# Design review of a nanobody against a Mycoavidus DUF6966 protein

The target was the DUF6966 domain-containing protein from Mycoavidus.

Target sequence: MTQAEDIKLILIEMLALLKLSNAKEWEKTIQKLSYEILDIPNETKREILSLYGGMGSLNDLILHKDGYPLKKENDEFDSLKTQLYDLCREDLIVGKGKE

Starting nanobody (VHH), numbered sequentially along the chain: EVQLVESGGGLVQPGGSLRLSCAASGFIFSAYFMYWVRQAPGKGLEWVATIMWDGSSKYYVDSVKGRFTISRDNAKKSLYLQMNSLRAEDTAVYYCARRMRNPYSSIGSYYSLAYRGQGTLVTVSS

All structures and binding changes described here were predicted by a model, not measured.

## 1. P103G

P103G, in CDR3, left predicted binding about the same. The proline had rested against target Q83, whereas glycine made no consistent contact, which suggests that this packing contributed little. The starting design remained the current lead.

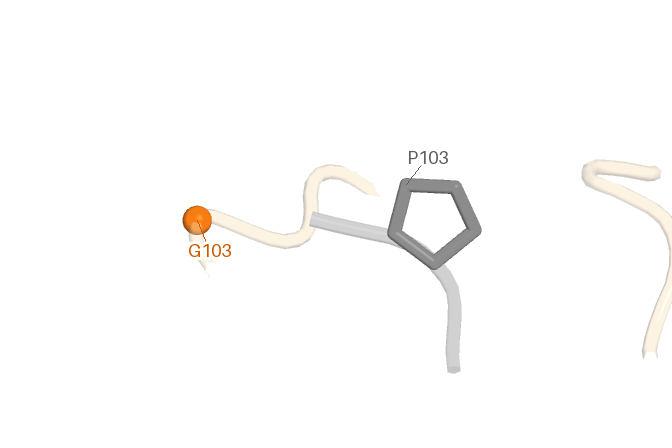
P103G, with the old binder laid onto the new pose, the old residue in gray and the new in orange; target residues, blue in close-ups, are too distant to appear. Throughout, dashed lines are the polar contacts of just the one model drawn; the discussion ignores those that don't recur across predictions.

## 2. F33N

With F33N in CDR1, computed binding went down sharply. The phenylalanine ring had lain against E13 and A16 on a target helix, and the mutant could not be placed on the target reliably. A small, polar amide was probably a poor substitute for that broad nonpolar surface, and the mutation was dropped.

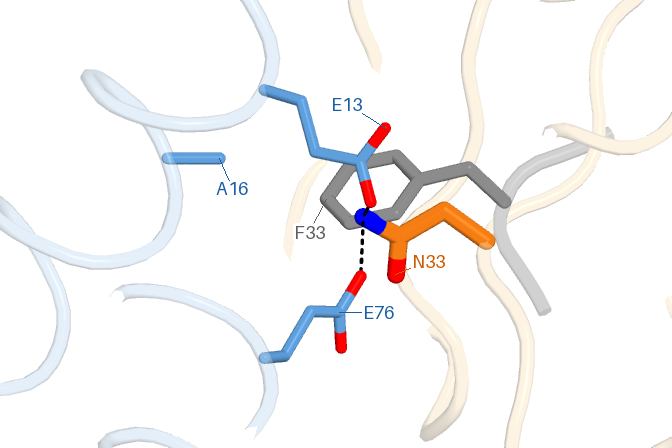
F33N with target E13, A16 and E76.

## 3. A31D

The CDR1 mutation A31D was expected to enhance affinity. Alanine had only grazed target K72, while aspartate formed a salt bridge with it. The new charge pair plausibly outweighed the loss of packing between binder Y110 and target Q3. This mutant became the current lead.

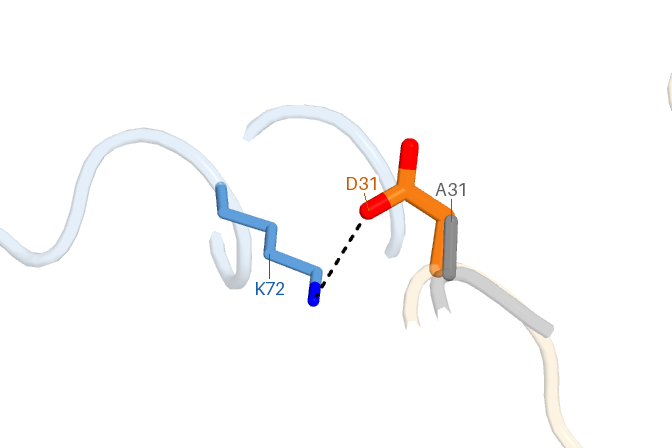
A31D with target K72.

## 4. F33R and Y59E

Pairing F33R in CDR1 with Y59E in CDR2 made predicted binding far weaker. In the current lead, F33 covered target E13, A16 and L17, and Y59 covered target I12 and A16. With both rings replaced, no dependable binding mode emerged. Charged side chains may suit this largely nonpolar patch poorly, but the rejected mutant did not separate their effects.

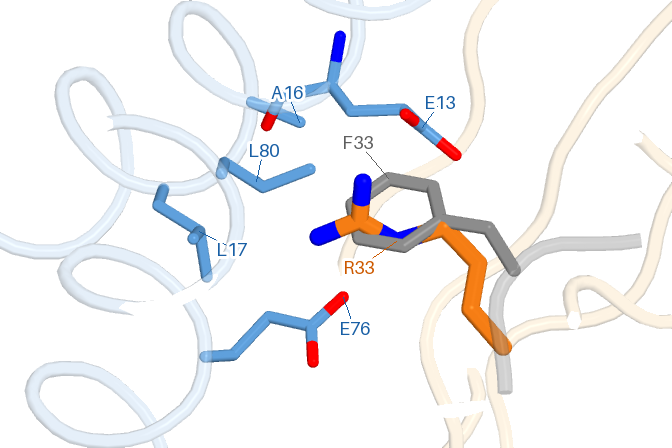
F33R with target E13, A16, L17, E76 and L80.

## 5. F33Y and S112N

F33Y in CDR1, together with S112N in CDR3, was expected to reduce affinity greatly. F33 had packed against target E13, A16 and L17, and S112 had hydrogen-bonded to target D6. The new complex was too uncertain to interpret, so the added hydroxyl, the larger amide or both could have been responsible. Neither mutation was kept.

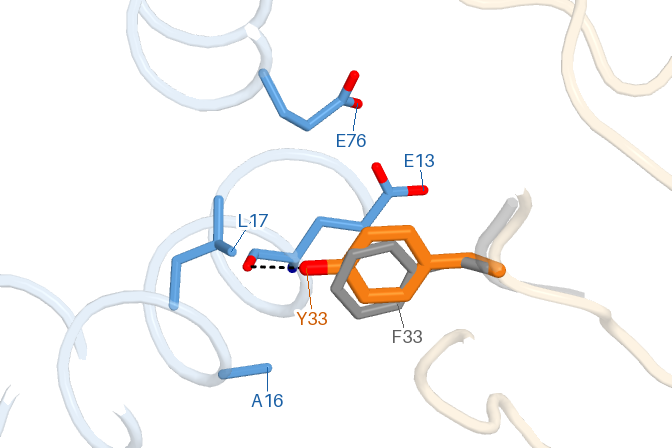
F33Y with target E13, A16, L17 and E76.

## 6. T50Q

Computed binding went down with T50Q in CDR2. Threonine had no persistent target contact in the current lead. Glutamine reached target I12, but binder M52 and Y59 both lost their packing against target A16. The longer side chain seems to have gained its contact at its neighbors' expense, and T50 was retained.

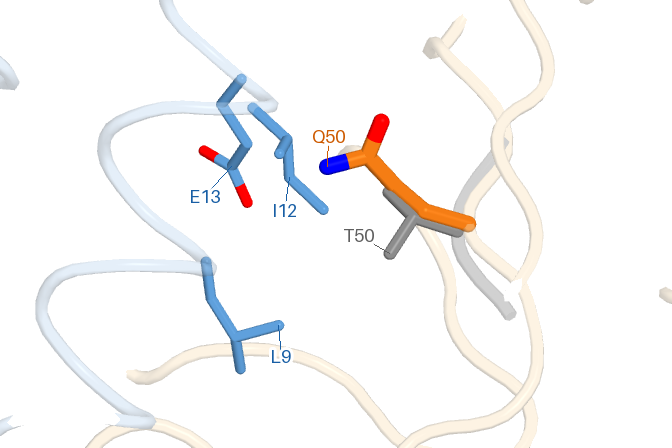
T50Q with target L9, I12 and E13.

## 7. M100L

M100L in CDR3 made no appreciable difference to predicted binding. Neither methionine nor leucine engaged the target consistently, in keeping with a neutral exchange of similar hydrophobic residues. The current lead stayed as it was.

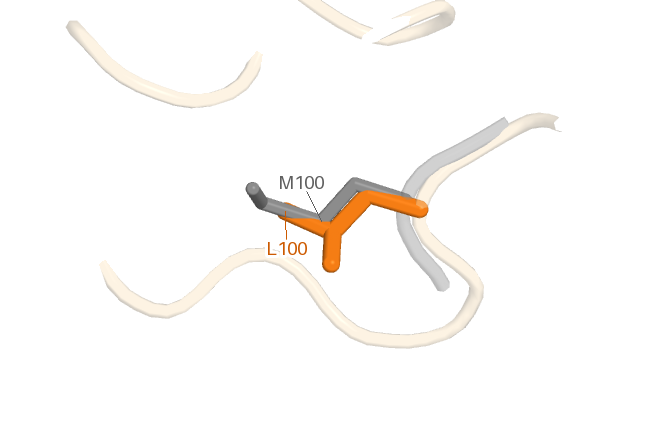
M100L, with no target residue near enough to be drawn.

## 8. Y110I

Computed binding held roughly level with Y110I in CDR3. Tyrosine had brushed target L87, and isoleucine brushed target D6 instead. Binder W47 gained packing against target K8, as did binder Y59 against target L15, but these additions brought no evident benefit. The mutation was not carried forward.

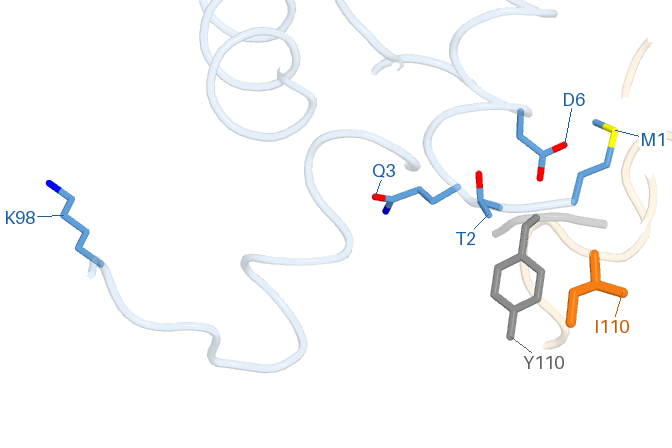
Y110I with target M1, T2, Q3, D6 and K98.

## 9. T50S and S112R

The mutant carrying T50S in CDR2 and S112R in CDR3 had much weaker predicted binding. T50 had made no stable contact, S112 had hydrogen-bonded to target D6, and the mutant had no trustworthy placement. Although arginine could in principle pair with aspartate, it may have been too bulky here. T50S could also have contributed, and both were discarded.

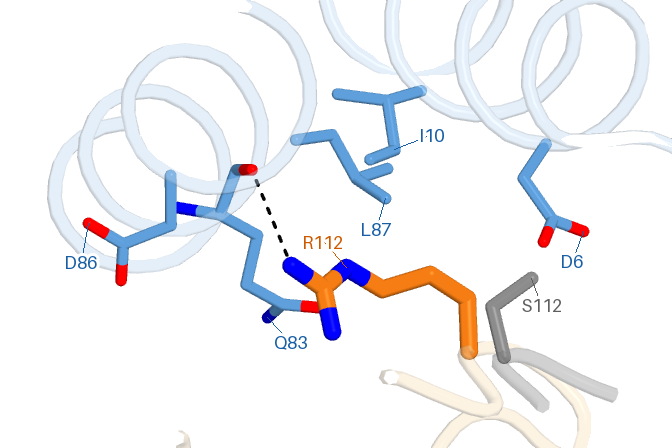
S112R with target D6, I10, Q83, D86 and L87.

## 10. F33Q and R101T

Combining F33Q in CDR1 with R101T in CDR3 sent computed binding steeply down. The mutations removed both the ring that lay on target E13, A16 and L17 and the charge that paired with target E76. The mutant's position on the target was unresolved, and either loss might account for the result. The current lead kept F33 and R101.

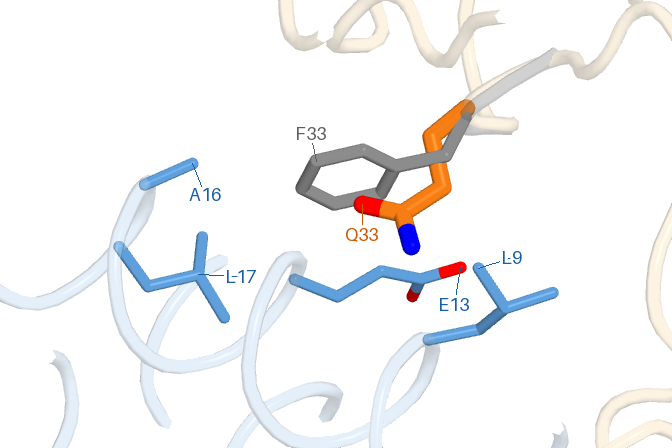
F33Q, with the mutant laid onto the earlier design's pose, beside target L9, E13, A16 and L17.

## 11. Y59W

Y59W in CDR2 was expected to reduce affinity. Tryptophan packed against target I12 and A16 just as tyrosine had, so the contacts did not explain the decline. The larger ring may have fitted the helix surface less well. Tyrosine was retained.

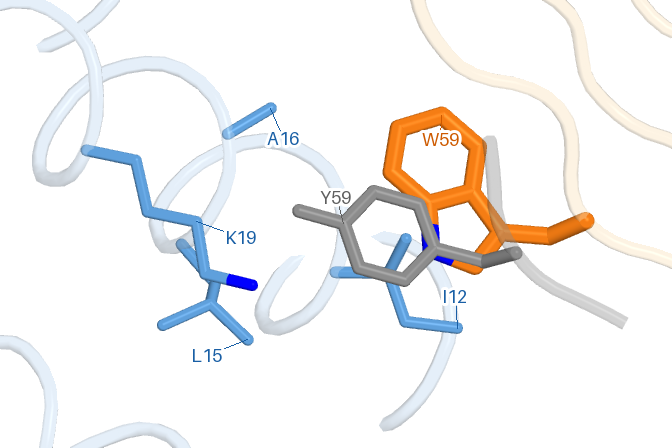
Y59W with target I12, L15, A16 and K19.

## 12. S57E

Predicted binding was stronger with S57E in CDR2. Serine had scarcely reached target A16, whereas glutamate packed against both A16 and K19. Framework residue W47 also gained contact with target K8. The added reach, and a negative charge near the lysine, probably helped, although no salt bridge was seen at this stage. This mutant, carrying A31D and S57E, became the current lead.

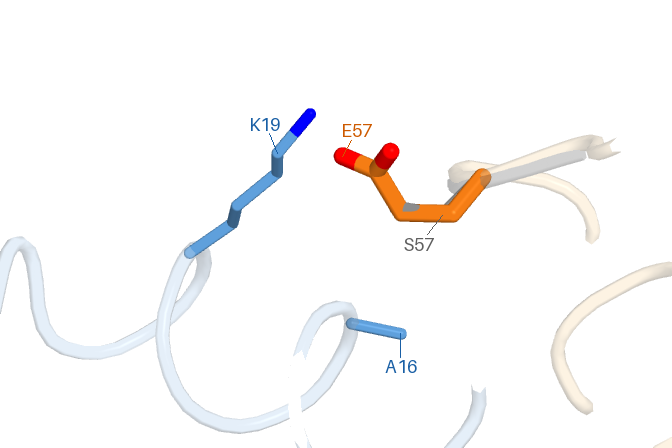
S57E with target A16 and K19.

## 13. L113I

L113I in CDR3 was expected to leave affinity essentially unchanged. Isoleucine kept leucine's contact with target L9 but not the one with M1, and binder R99 stopped packing against target E13. Those losses were apparently tolerable, but the mutation offered no advantage and was not adopted.

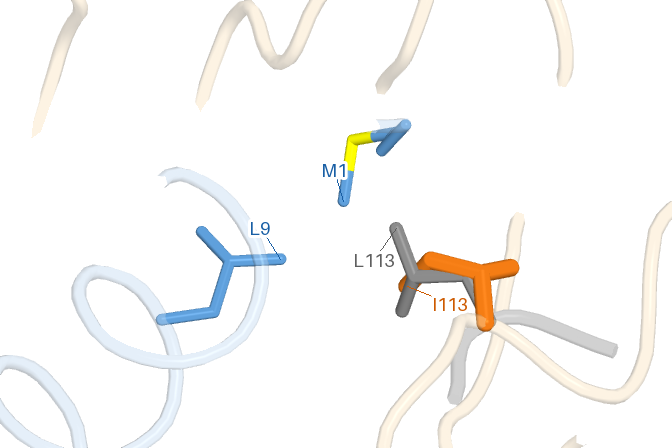
L113I with target M1 and L9.

## 14. F33R

On its own, F33R in CDR1 made computed binding fall a long way. Phenylalanine had sat against target E13 and A16, and the arginine mutant yielded no credible complex. As with asparagine, losing the nonpolar ring was the likely cause, and the prospect of pairing with E13 did not compensate. F33 stayed.

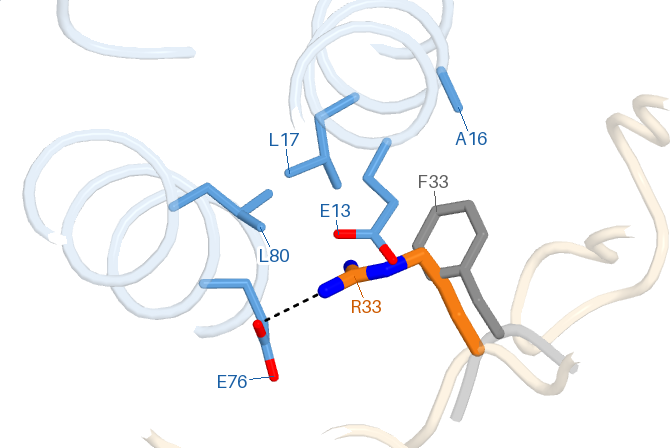
F33R with target E13, A16, L17, E76 and L80.

## 15. Y59V

Y59V in CDR2 weakened predicted binding. In the current lead, tyrosine spanned target I12, L15 and A16, while valine reached only I12 and A16. Packing between binder R99 and target E13 also disappeared. Valine was probably too short to cover the patch as the ring did, and it was set aside.

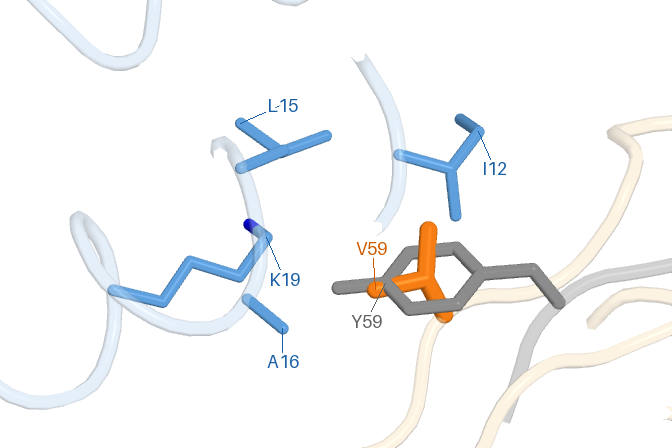
Y59V with target I12, L15, A16 and K19.

## 16. Y59W

Repeated in the presence of E57, Y59W was expected to reduce affinity markedly. Tryptophan held target I12 and A16 but lost L15, and the nanobody shifted on the target. Binder E57 gained a salt bridge to target K19 but left A16, binder T50 lost contact with target I12, and binder R99 picked up target L80.

The bulkier ring may have displaced CDR2 at a cost that the new contacts could not offset. The current lead was unchanged.

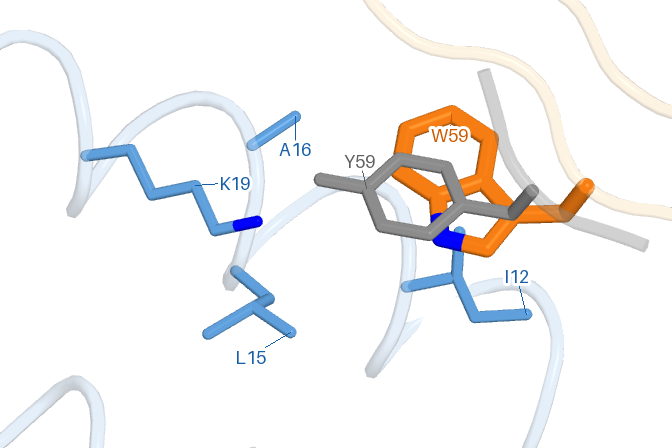
Y59W with target I12, L15, A16 and K19.

## 17. M100L and A114L

With M100L and A114L together in CDR3, computed binding went up. M100 had only skimmed target Q83, whereas L100 formed a backbone hydrogen bond to it. A114 had lacked a steady contact, whereas L114 packed against target M1 and L9. Elsewhere, binder F33 gained target L17, binder E57 formed a salt bridge with target K19, and binder R99 met target L80. Binder S112 lost its hydrogen bond to target D6, and binder L113 lost target M1.

Since M100L alone had been neutral, hydrophobic packing by L114 was a plausible source of the gain. However, that earlier mutant lacked S57E, and A114L was never tested alone, so the credit belonged to the pair. Both entered the current lead.

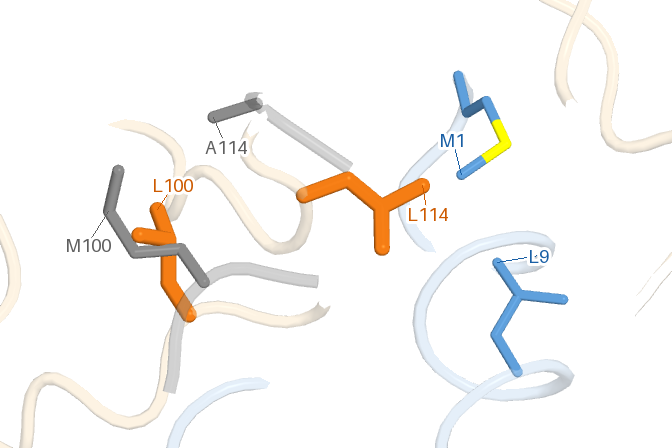
A114L and M100L with target M1 and L9.

## 18. I28T

Predicted binding was little altered by I28T in CDR1. Neither side chain made lasting contact with the target, and new packing between binder Y110 and target E90 had no apparent effect. The mutation was left out.

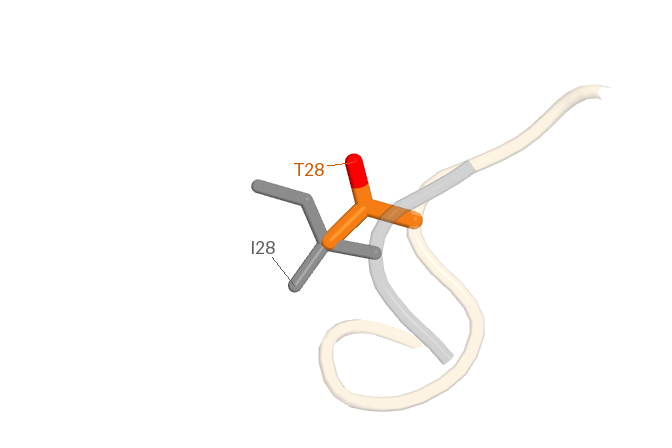
I28T, with no target residue near enough to be drawn.

## Final design and target preferences

The best design overall was mutant 17, carrying A31D, S57E, M100L and A114L. Its predicted binding was far stronger than that of the starting nanobody, and its interface was modelled with confidence.

Final sequence: EVQLVESGGGLVQPGGSLRLSCAASGFIFSDYFMYWVRQAPGKGLEWVATIMWDGSEKYYVDSVKGRFTISRDNAKKSLYLQMNSLRAEDTAVYYCARRLRNPYSSIGSYYSLLYRGQGTLVTVSS

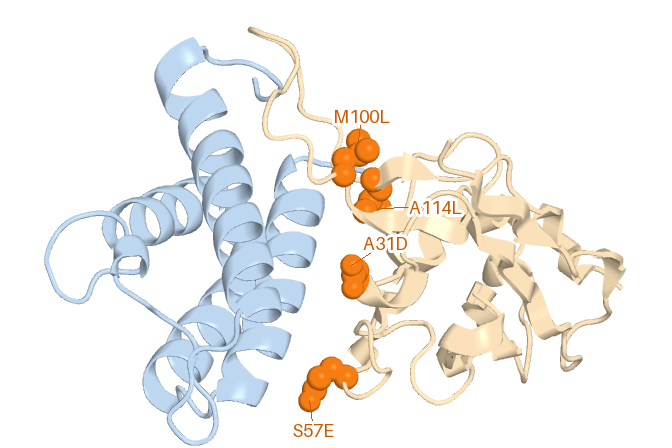
The final complex, with the target in pale blue, the binder in pale orange and the side chains that differ from the start as orange spheres.

The predictions favored aromatic side chains of particular sizes against the target helix bearing I12, A16 and L17. Phenylalanine at binder position 33 was strongly preferred to asparagine or arginine, and tyrosine at 59 outperformed both the smaller valine and the larger tryptophan. Binder Y35, W47, W53 and R99 also made extensive contacts, though their importance was not tested by mutation.

Around this core, the predictions favored acidic residues at binder positions 31 and 57, facing target K72 and K19. They also favored the leucine pair at 100 and 114, with the former's backbone bonded to target Q83 and the latter's side chain covering target M1 and L9. Binder R99 and R101 supplied positive charge opposite target E76, with R99 also pairing with E13.

The predictions argued against replacing F33 or Y59, against glutamine at binder position 50, and against the tested combinations that altered R101 or S112, whose individual roles remained unresolved. The single mutations at binder positions 28, 103, 110 and 113 were tolerated without a predicted gain.